Edits to a nanobody against a bacterial glutaredoxin

The target was a bacterial glutaredoxin: MAEVIIYRTQYCPYCDMAKRLFREMEVPFEEIDITHDPEARAELIQRTGGKRTVPQIFINGTSVGGFTDVQALRRSGELDTMLATQ

The starting nanobody, numbered sequentially like the target, was: EVQLVESGGGLVEAGGSLRLSCVASGLTFSTYLMAWFRQVPGQEREFVSHIEWPDGSTYYADSVKGRFTISRDNAKNAMYLQMNELKPDDTAVYYCAAYRIDGGGIYIDEGDIFWGQGTQVTVSS

Predicted complex (target, then binder):
């Protein structure tokens, strides 16, 4: 089963859309709320190579980008492939 | 300088309707993510609705779905929230919010979210 992690902030509509996307696909995910967590915020920046936006989605440890990146992966069929791969 | 001005709040009886407006200056709505939030004193702000650019897709919190309608008028640089069948639980200060966006993400710095000053909605039973 693929590991999905979503970094998010408290007031983030795109973060909620990313969660909804995975829920609709019946894919479990973990959330990391970085709103008041400077260590998690630094972790996000380090793991993405400098990105400073949320959401940031990781599938099996691979940074796949934000919500629009995940939508594009879904449209191309790559998201289903990534979620089927361990 | 970005400024968001909410209007249209007031006192209304349960079952009534109000239409909120958010007019922006210093930004163009089509280049920002725009949303409505609400807040009861002593609680965190609660998501109400947002509208996507460019496709105009709308999203609602479950508590308001079917009763509230978000819309936009790009020519007036305005966003609206039509609130029907109002309940006492809808009593709150309603805020318009604008997010600087990048590729379907919002920036994590606190200075990247613009908030209006809010408009009070009070629903009496």
């Amino acid at each position: 089963m693929a590991e999905v992690i979503i970094y998010r902030t408290q007031y983030c509509p795109y973060c909620d859309m990313a969660k909804r996307l995975f829920r609709e696909m019946e894919v479990p995910f973990e959330e990391i709320d970085i709103t008041h967590d400077p260590e998690a915020r630094a972790e996000l920046i380090q793991r993405t190579g400098g990105k400073r936006t949320v959401p940031q989605i990781f599938i099996n440890g691979t940074s796949v980008g934000g919500f629009t990146d995940v939508q594009a992966l879904r449209r191309s069929g790559e998201l289903d492939t990534m979620l089927a791969t361990q | 300088e970005v400024q968001l001005v909410e209007s249209g709040g007031g006192l209304v009886e349960a079952g009534g309707s109000l239409r909120l407006s958010c007019v922006a200056s210093g930004l163009t709505f089509s280049t920002y993510l725009m949303a409505w939030f609400r807040q009861v004193p002593g609680q965190e702000r609660e998501f109400v609705s947002h509208i996507e650019w460019p496709d105009g897709s709308t999203y609602y919190a479950d508590s308001v779905k079917g009763r509230f309608t978000i819309s936009r008028d790009n020519a007036k640089n305005a966003m609206y929230l039509q609130m029907n069948e109002l309940k006492p639980d809808d009593t709150a200060v309603y805020y318009c919010a604008a997010y600087r966006i990048d590729g379907g993400g919002i920036y994590i710095d606190e200075g990247d979210i613009f908030w209006g000053q809010g408009t009070q909605v009070t629903v009496s039973s």

All structures and binding outcomes described here were computed predictions rather than measurements.

Introducing G to D at position 104, in the binder's CDR3, gave no real shift in predicted binding. The glycine had only grazed the target, whereas the aspartate packed against target Y14, G66, F67 and T68 and hydrogen bonded to the last two. However, binder G103 lost its backbone hydrogen bond to T68, and binder I106 stopped packing on target V54. Gains and losses may have cancelled, and the starting design was kept.

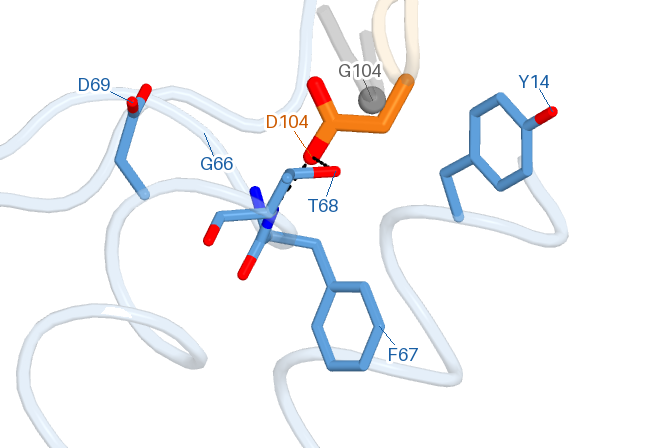
G to D at position 104 beside target Y14, G66, F67 and T68, with the old side chain gray, the new one orange and target residues blue. Dashes in these pictures mark polar contacts in a single prediction; the text counts only contacts that most of the models share.

The variant with G to L at position 105 was set against the starting design, and its predicted binding was inferior. Leucine packed on target T53 and P55, which the glycine had just brushed. Yet the neighbouring I106 traded target V54 for Y14, and framework R45 lost its backbone hydrogen bond to target Y11. A side chain here may have disturbed the seating of the loop.

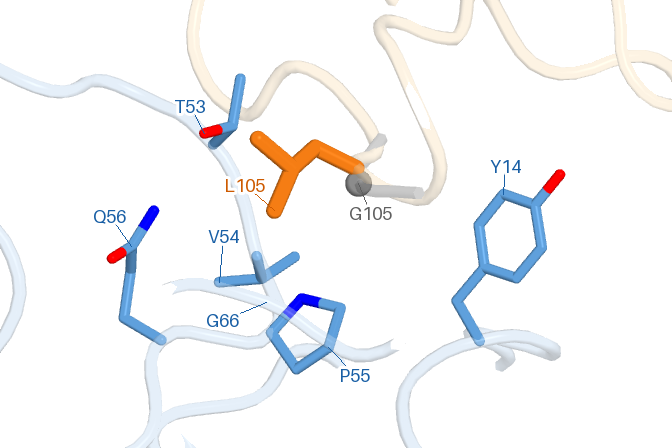
G to L at position 105, with target Y14, T53, V54 and P55.

Binding was next evaluated for Y to K at position 59, in CDR2, which was predicted to help. Both residues packed on target M17, and the lysine also came close to target R20, a like charge that would ordinarily be unfavourable. Elsewhere, binder I106 gained packing on target Y14, while binder H50 eased away from P13 and M17. These contacts did not readily explain the gain. This variant became the best design so far.

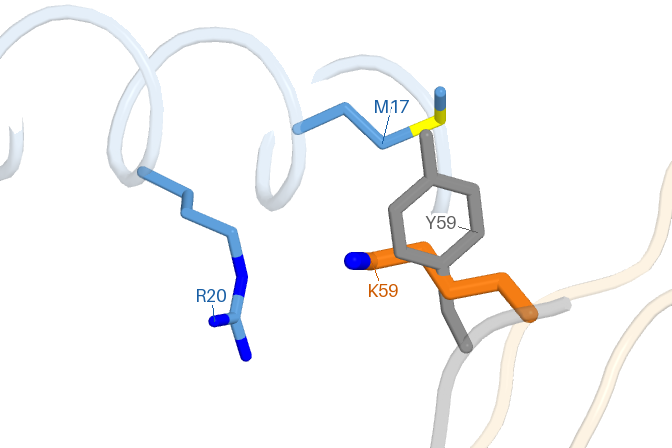
Y to K at position 59, with target M17 and R20.

The effect of H to Q at position 50, also in CDR2, was negative in the model. Histidine and glutamine each made only glancing contact with target P13 and M17, so the contacts offered no explanation. The histidine stayed.

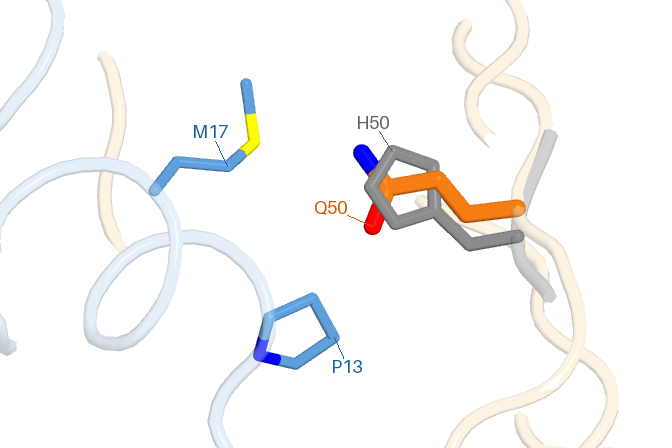
H to Q at position 50, with target P13 and M17.

Introducing D to T at position 109, in CDR3, brought a steep decline in predicted binding, and the binder could no longer be placed with confidence. The aspartate had formed a salt bridge with target R52. Threonine is uncharged and cannot do the same, which suggested that this charge pair helped anchor the loop.

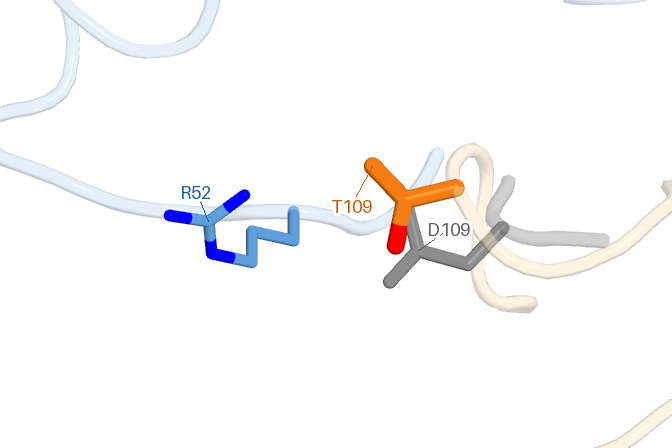
D to T at position 109, with target R52.

A variant combining I to R at position 106, I to L at position 108 and D to E at position 109 was predicted to be far inferior to the best design so far, with no reliable pose. Binder I106 had packed on target C12, Y14 and V54, and I108 had nestled among target I34, R41, R52, T53 and V54. Their backbones had hydrogen bonded to those of V54 and R52, respectively. Isoleucine branches close to its backbone and suits such extended pairing. Any of the edits could have upset it, including the lengthening of the acid that met R52.

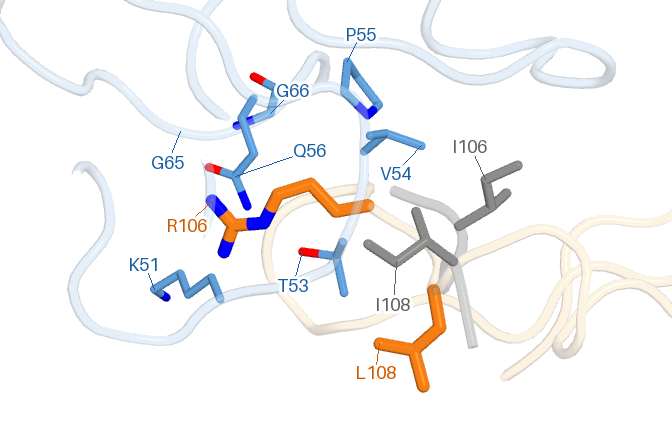
I to R at position 106 and I to L at position 108, with target T53, V54, P55 and G66.

Binding was evaluated for L to F at position 33, G to S at position 104 and G to A at position 105, which together hurt it in the prediction. In CDR1, the phenylalanine reached target P13 as well as Y14. The serine hydrogen bonded to target T68, and the alanine packed on T53. In exchange, binder I101, G103 and I106 gave up interactions with target Y14, T68 and V54, respectively. Filling in the glycines may have displaced the loop, though no edit could be singled out.

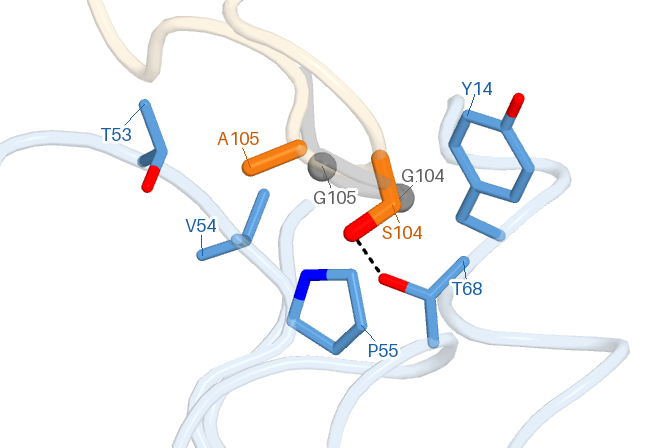
G to S at position 104 and G to A at position 105, with target Y14, T53, P55 and T68.

The predicted effect of G to Y at position 103 was negative. The backbone hydrogen bond to target T68 survived, and the ring added packing on the same residue, so the contacts did not account for the decline. Perhaps the loop needed a backbone geometry that comes more easily to glycine.

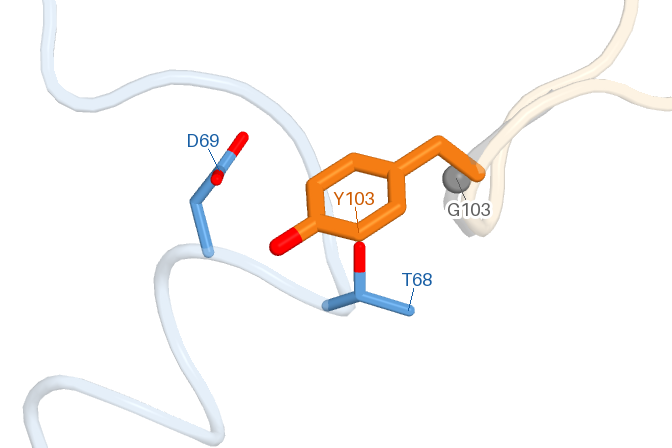
G to Y at position 103, with target T68 and D69.

Introducing Y to R at position 99 with G to S at position 103, both in CDR3, produced a large drop in predicted binding and left the pose uncertain. Binder Y99 had packed on target Y11 and P13 and hydrogen bonded to the Y11 backbone, while G103 had bonded to T68. A charged arginine may have suited that largely nonpolar patch poorly, but the loss of the glycine could also have been responsible.

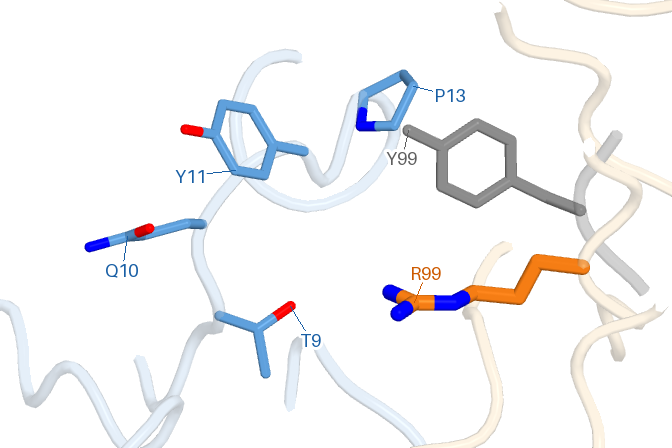
Y to R at position 99, with target Q10, Y11 and P13.

The variant with E to S at position 52 and I to V at position 108 was set against the best design so far, and its modelled binding was much poorer, with no dependable placement. Binder E52, in CDR2, had packed against target Y14 and hydrogen bonded to it. Serine has less reach, and valine, one carbon smaller than isoleucine, might have underfilled the site around target I34 and V54. The two effects could not be separated.

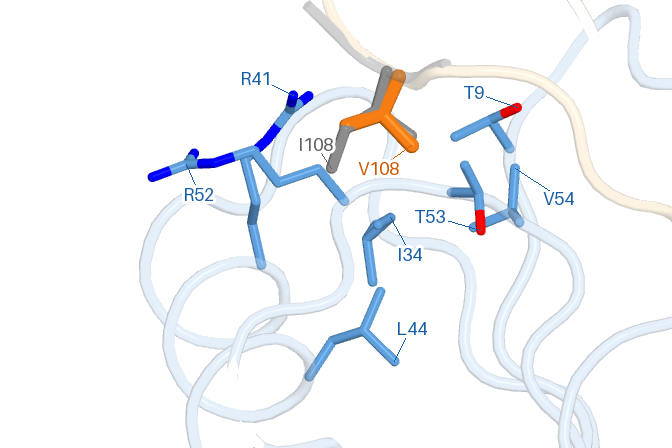
I to V at position 108, with target I34, R41, R52 and V54.

Binding was evaluated for P to R at position 54 with Y to I at position 99, and the pair was predicted to help. Binder position 54, in CDR2, made no consistent contact before or after. The isoleucine kept the packing on target Y11 but gave up P13 and the tyrosine's hydrogen bond. Around Y11, binder R45 and W115 withdrew, F47 began to pack and H50 formed a hydrogen bond. Binder E44 also bonded to target H36. The smaller residue at 99 may have let Y11 settle differently, although a contribution from 54 could not be excluded. Both edits were carried forward.

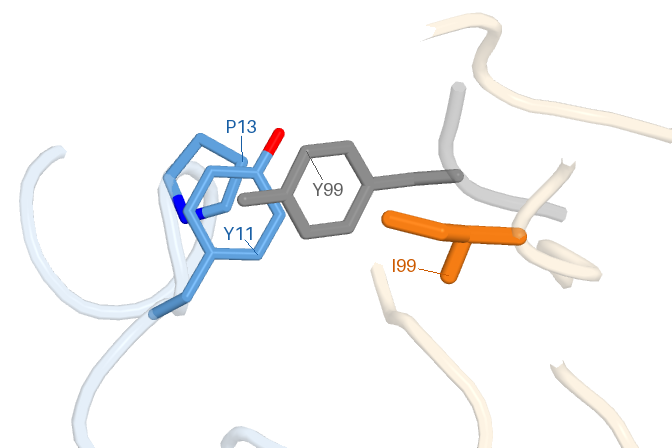
Y to I at position 99, with target Y11 and P13.

The combined effect of H to L at position 50 and Y to P at position 107 on predicted binding was strongly negative. Leucine still packed on target P13 but could not make the histidine's hydrogen bond to Y11, and binder F47 and I99 also let go of Y11. Proline largely lost the tyrosine's packing on target T53, and its rigid ring may have strained the stretch between the two isoleucines. Either edit could have done the damage.

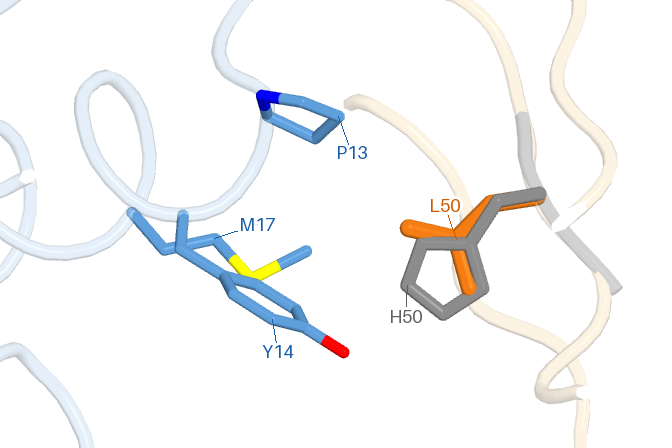
H to L at position 50, with the old binder laid onto the new pose beside target P13, Y14 and M17.

Introducing E to L at position 52 on its own led to a sharp fall in predicted binding. The leucine exchanged the glutamate's hydrogen bond to target Y14 for packing on P13 and Y14. Further off, binder H50 lost its hydrogen bond to target Y11, and D109 lost a salt bridge it had been making with target R41. In this setting, the new packing may have pulled the binder away from more useful contacts.

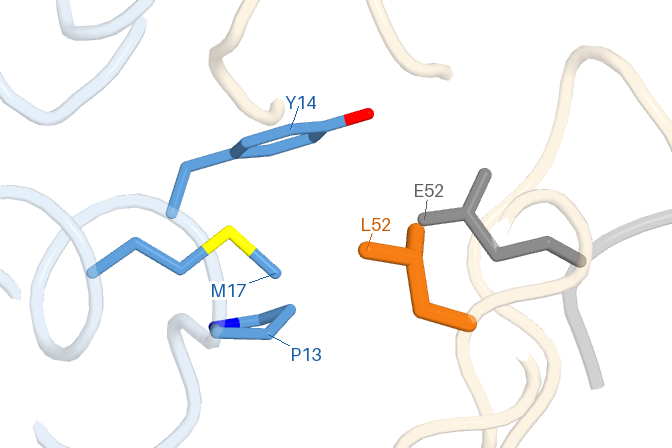
E to L at position 52, with target P13, Y14 and M17.

A variant with D to S at position 102, G to R at position 105 and I to E at position 106 was predicted to bind far less well than the best design so far, and yielded no trustworthy pose. Binder D102 and G105 had only skimmed the target, but I106 had packed among target Y11, C12, Y14 and V54. Burying a carboxylate there would probably be costly, though the bulky arginine or the serine might have contributed.

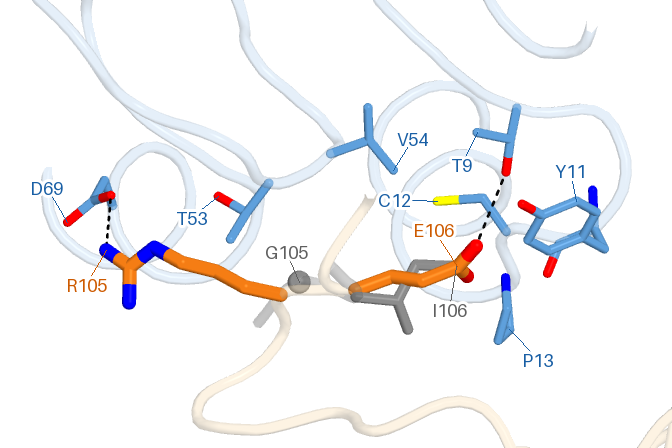
G to R at position 105 and I to E at position 106, with target Y11, C12, T53 and V54.

Binding was evaluated for L to F at position 33 with I to L at position 108, which hurt it badly in the model and left the complex ill defined. Binder L33 had been in only light contact with target Y11, P13 and Y14, whereas I108 had been closely surrounded. Leucine branches further out than isoleucine and may have fitted that site poorly. Still, both edits had appeared in earlier declines, and neither was tested alone.

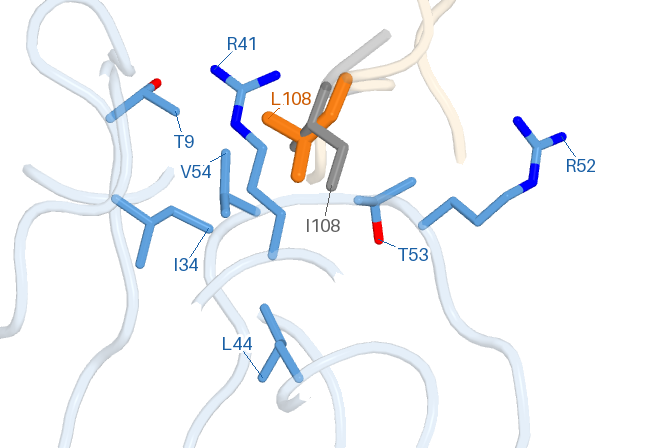
I to L at position 108, with target I34, R41, L44, R52 and V54.

The joint effect of L to I at position 33, E to L at position 52 and D to F at position 112 on predicted binding was positive. Position 33 stayed at the fringe of target Y11, P13 and Y14, and 112, in CDR3, had no lasting contact in either form. Binder I108 gained packing on target I45, while D109 again lost target R41. This time L52 only brushed Y14, and binder H50 kept its bond to Y11. The companion edits apparently changed how the leucine was accommodated, though the contacts did not show how. All three were retained in the best design so far.

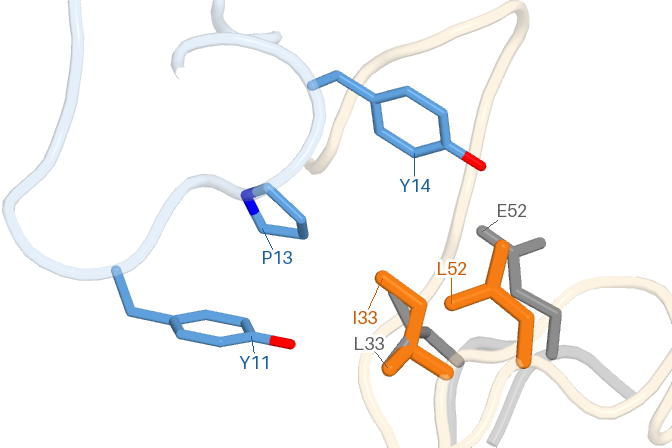
L to I at position 33 and E to L at position 52, with target Y11, P13 and Y14.

Introducing I to M at position 99 with D to L at position 102 gave a large decline in predicted binding. Methionine made only slight contact with target Y11, where isoleucine had packed, and position 102 remained marginal to T53. Binder H50 and I106 also lost their interactions with Y11, and E44 its bond to target H36. The flexible methionine may have supported Y11 less well, but its effect was not isolated.

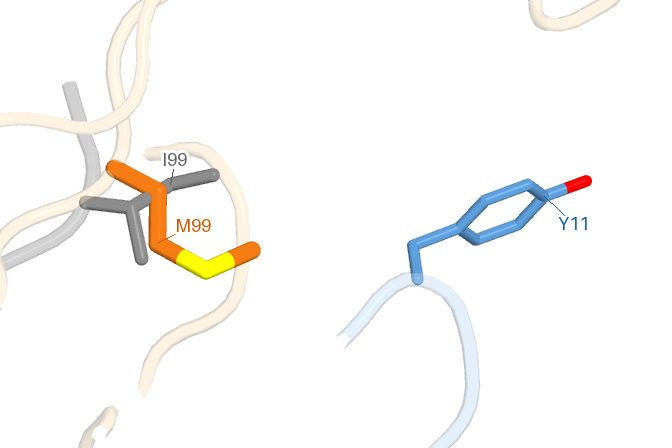
I to M at position 99, with target Y11.

The best design overall therefore carried I33, L52, R54, K59, I99 and F112. It was predicted to bind far better than the starting design, with moderate confidence in the modelled interface.

Its sequence was: EVQLVESGGGLVEAGGSLRLSCVASGLTFSTYIMAWFRQVPGQEREFVSHILWRDGSTKYADSVKGRFTISRDNAKNAMYLQMNELKPDDTAVYYCAAIRIDGGGIYIDEGFIFWGQGTQVTVSS

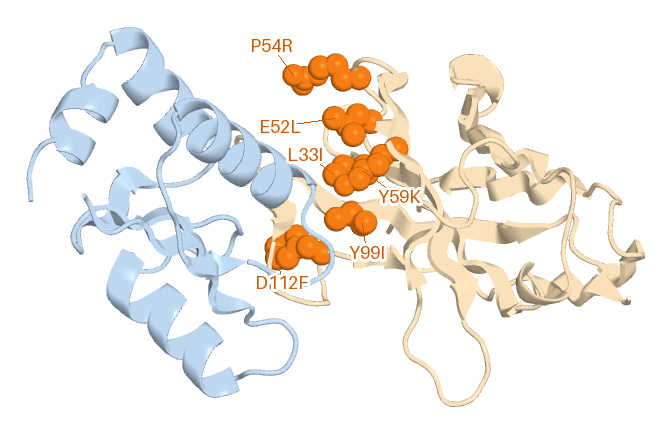
The whole final complex, with the target pale blue, the binder pale orange and side chains that differ from the start as orange spheres.

The predictions favoured a binder whose CDR3 paired its backbone with target R52 and V54. That stretch carried isoleucine at 106 against target Y11 and V54, tyrosine at 107 on T53, isoleucine at 108 among I34, L44, I45 and V54, and aspartate at 109 opposite R52. They also favoured enclosing target Y11 with the binder's aromatic F37 and F47, a compact hydrophobic I99 and a hydrogen-bonding H50. Around this core, binder I101 packed on target Y14, G103 bonded to T68, E44 bonded to H36, and K59 ended up in a salt bridge with D16.

The predictions argued against removing the charge at 109, adding side chains at 103 or 105, and replacing H50 or the isoleucines at 106 and 108, although much of that evidence came from combined edits. Extra contacts at an edited residue often brought no predicted gain, and leucine at 52 was favoured only alongside other edits.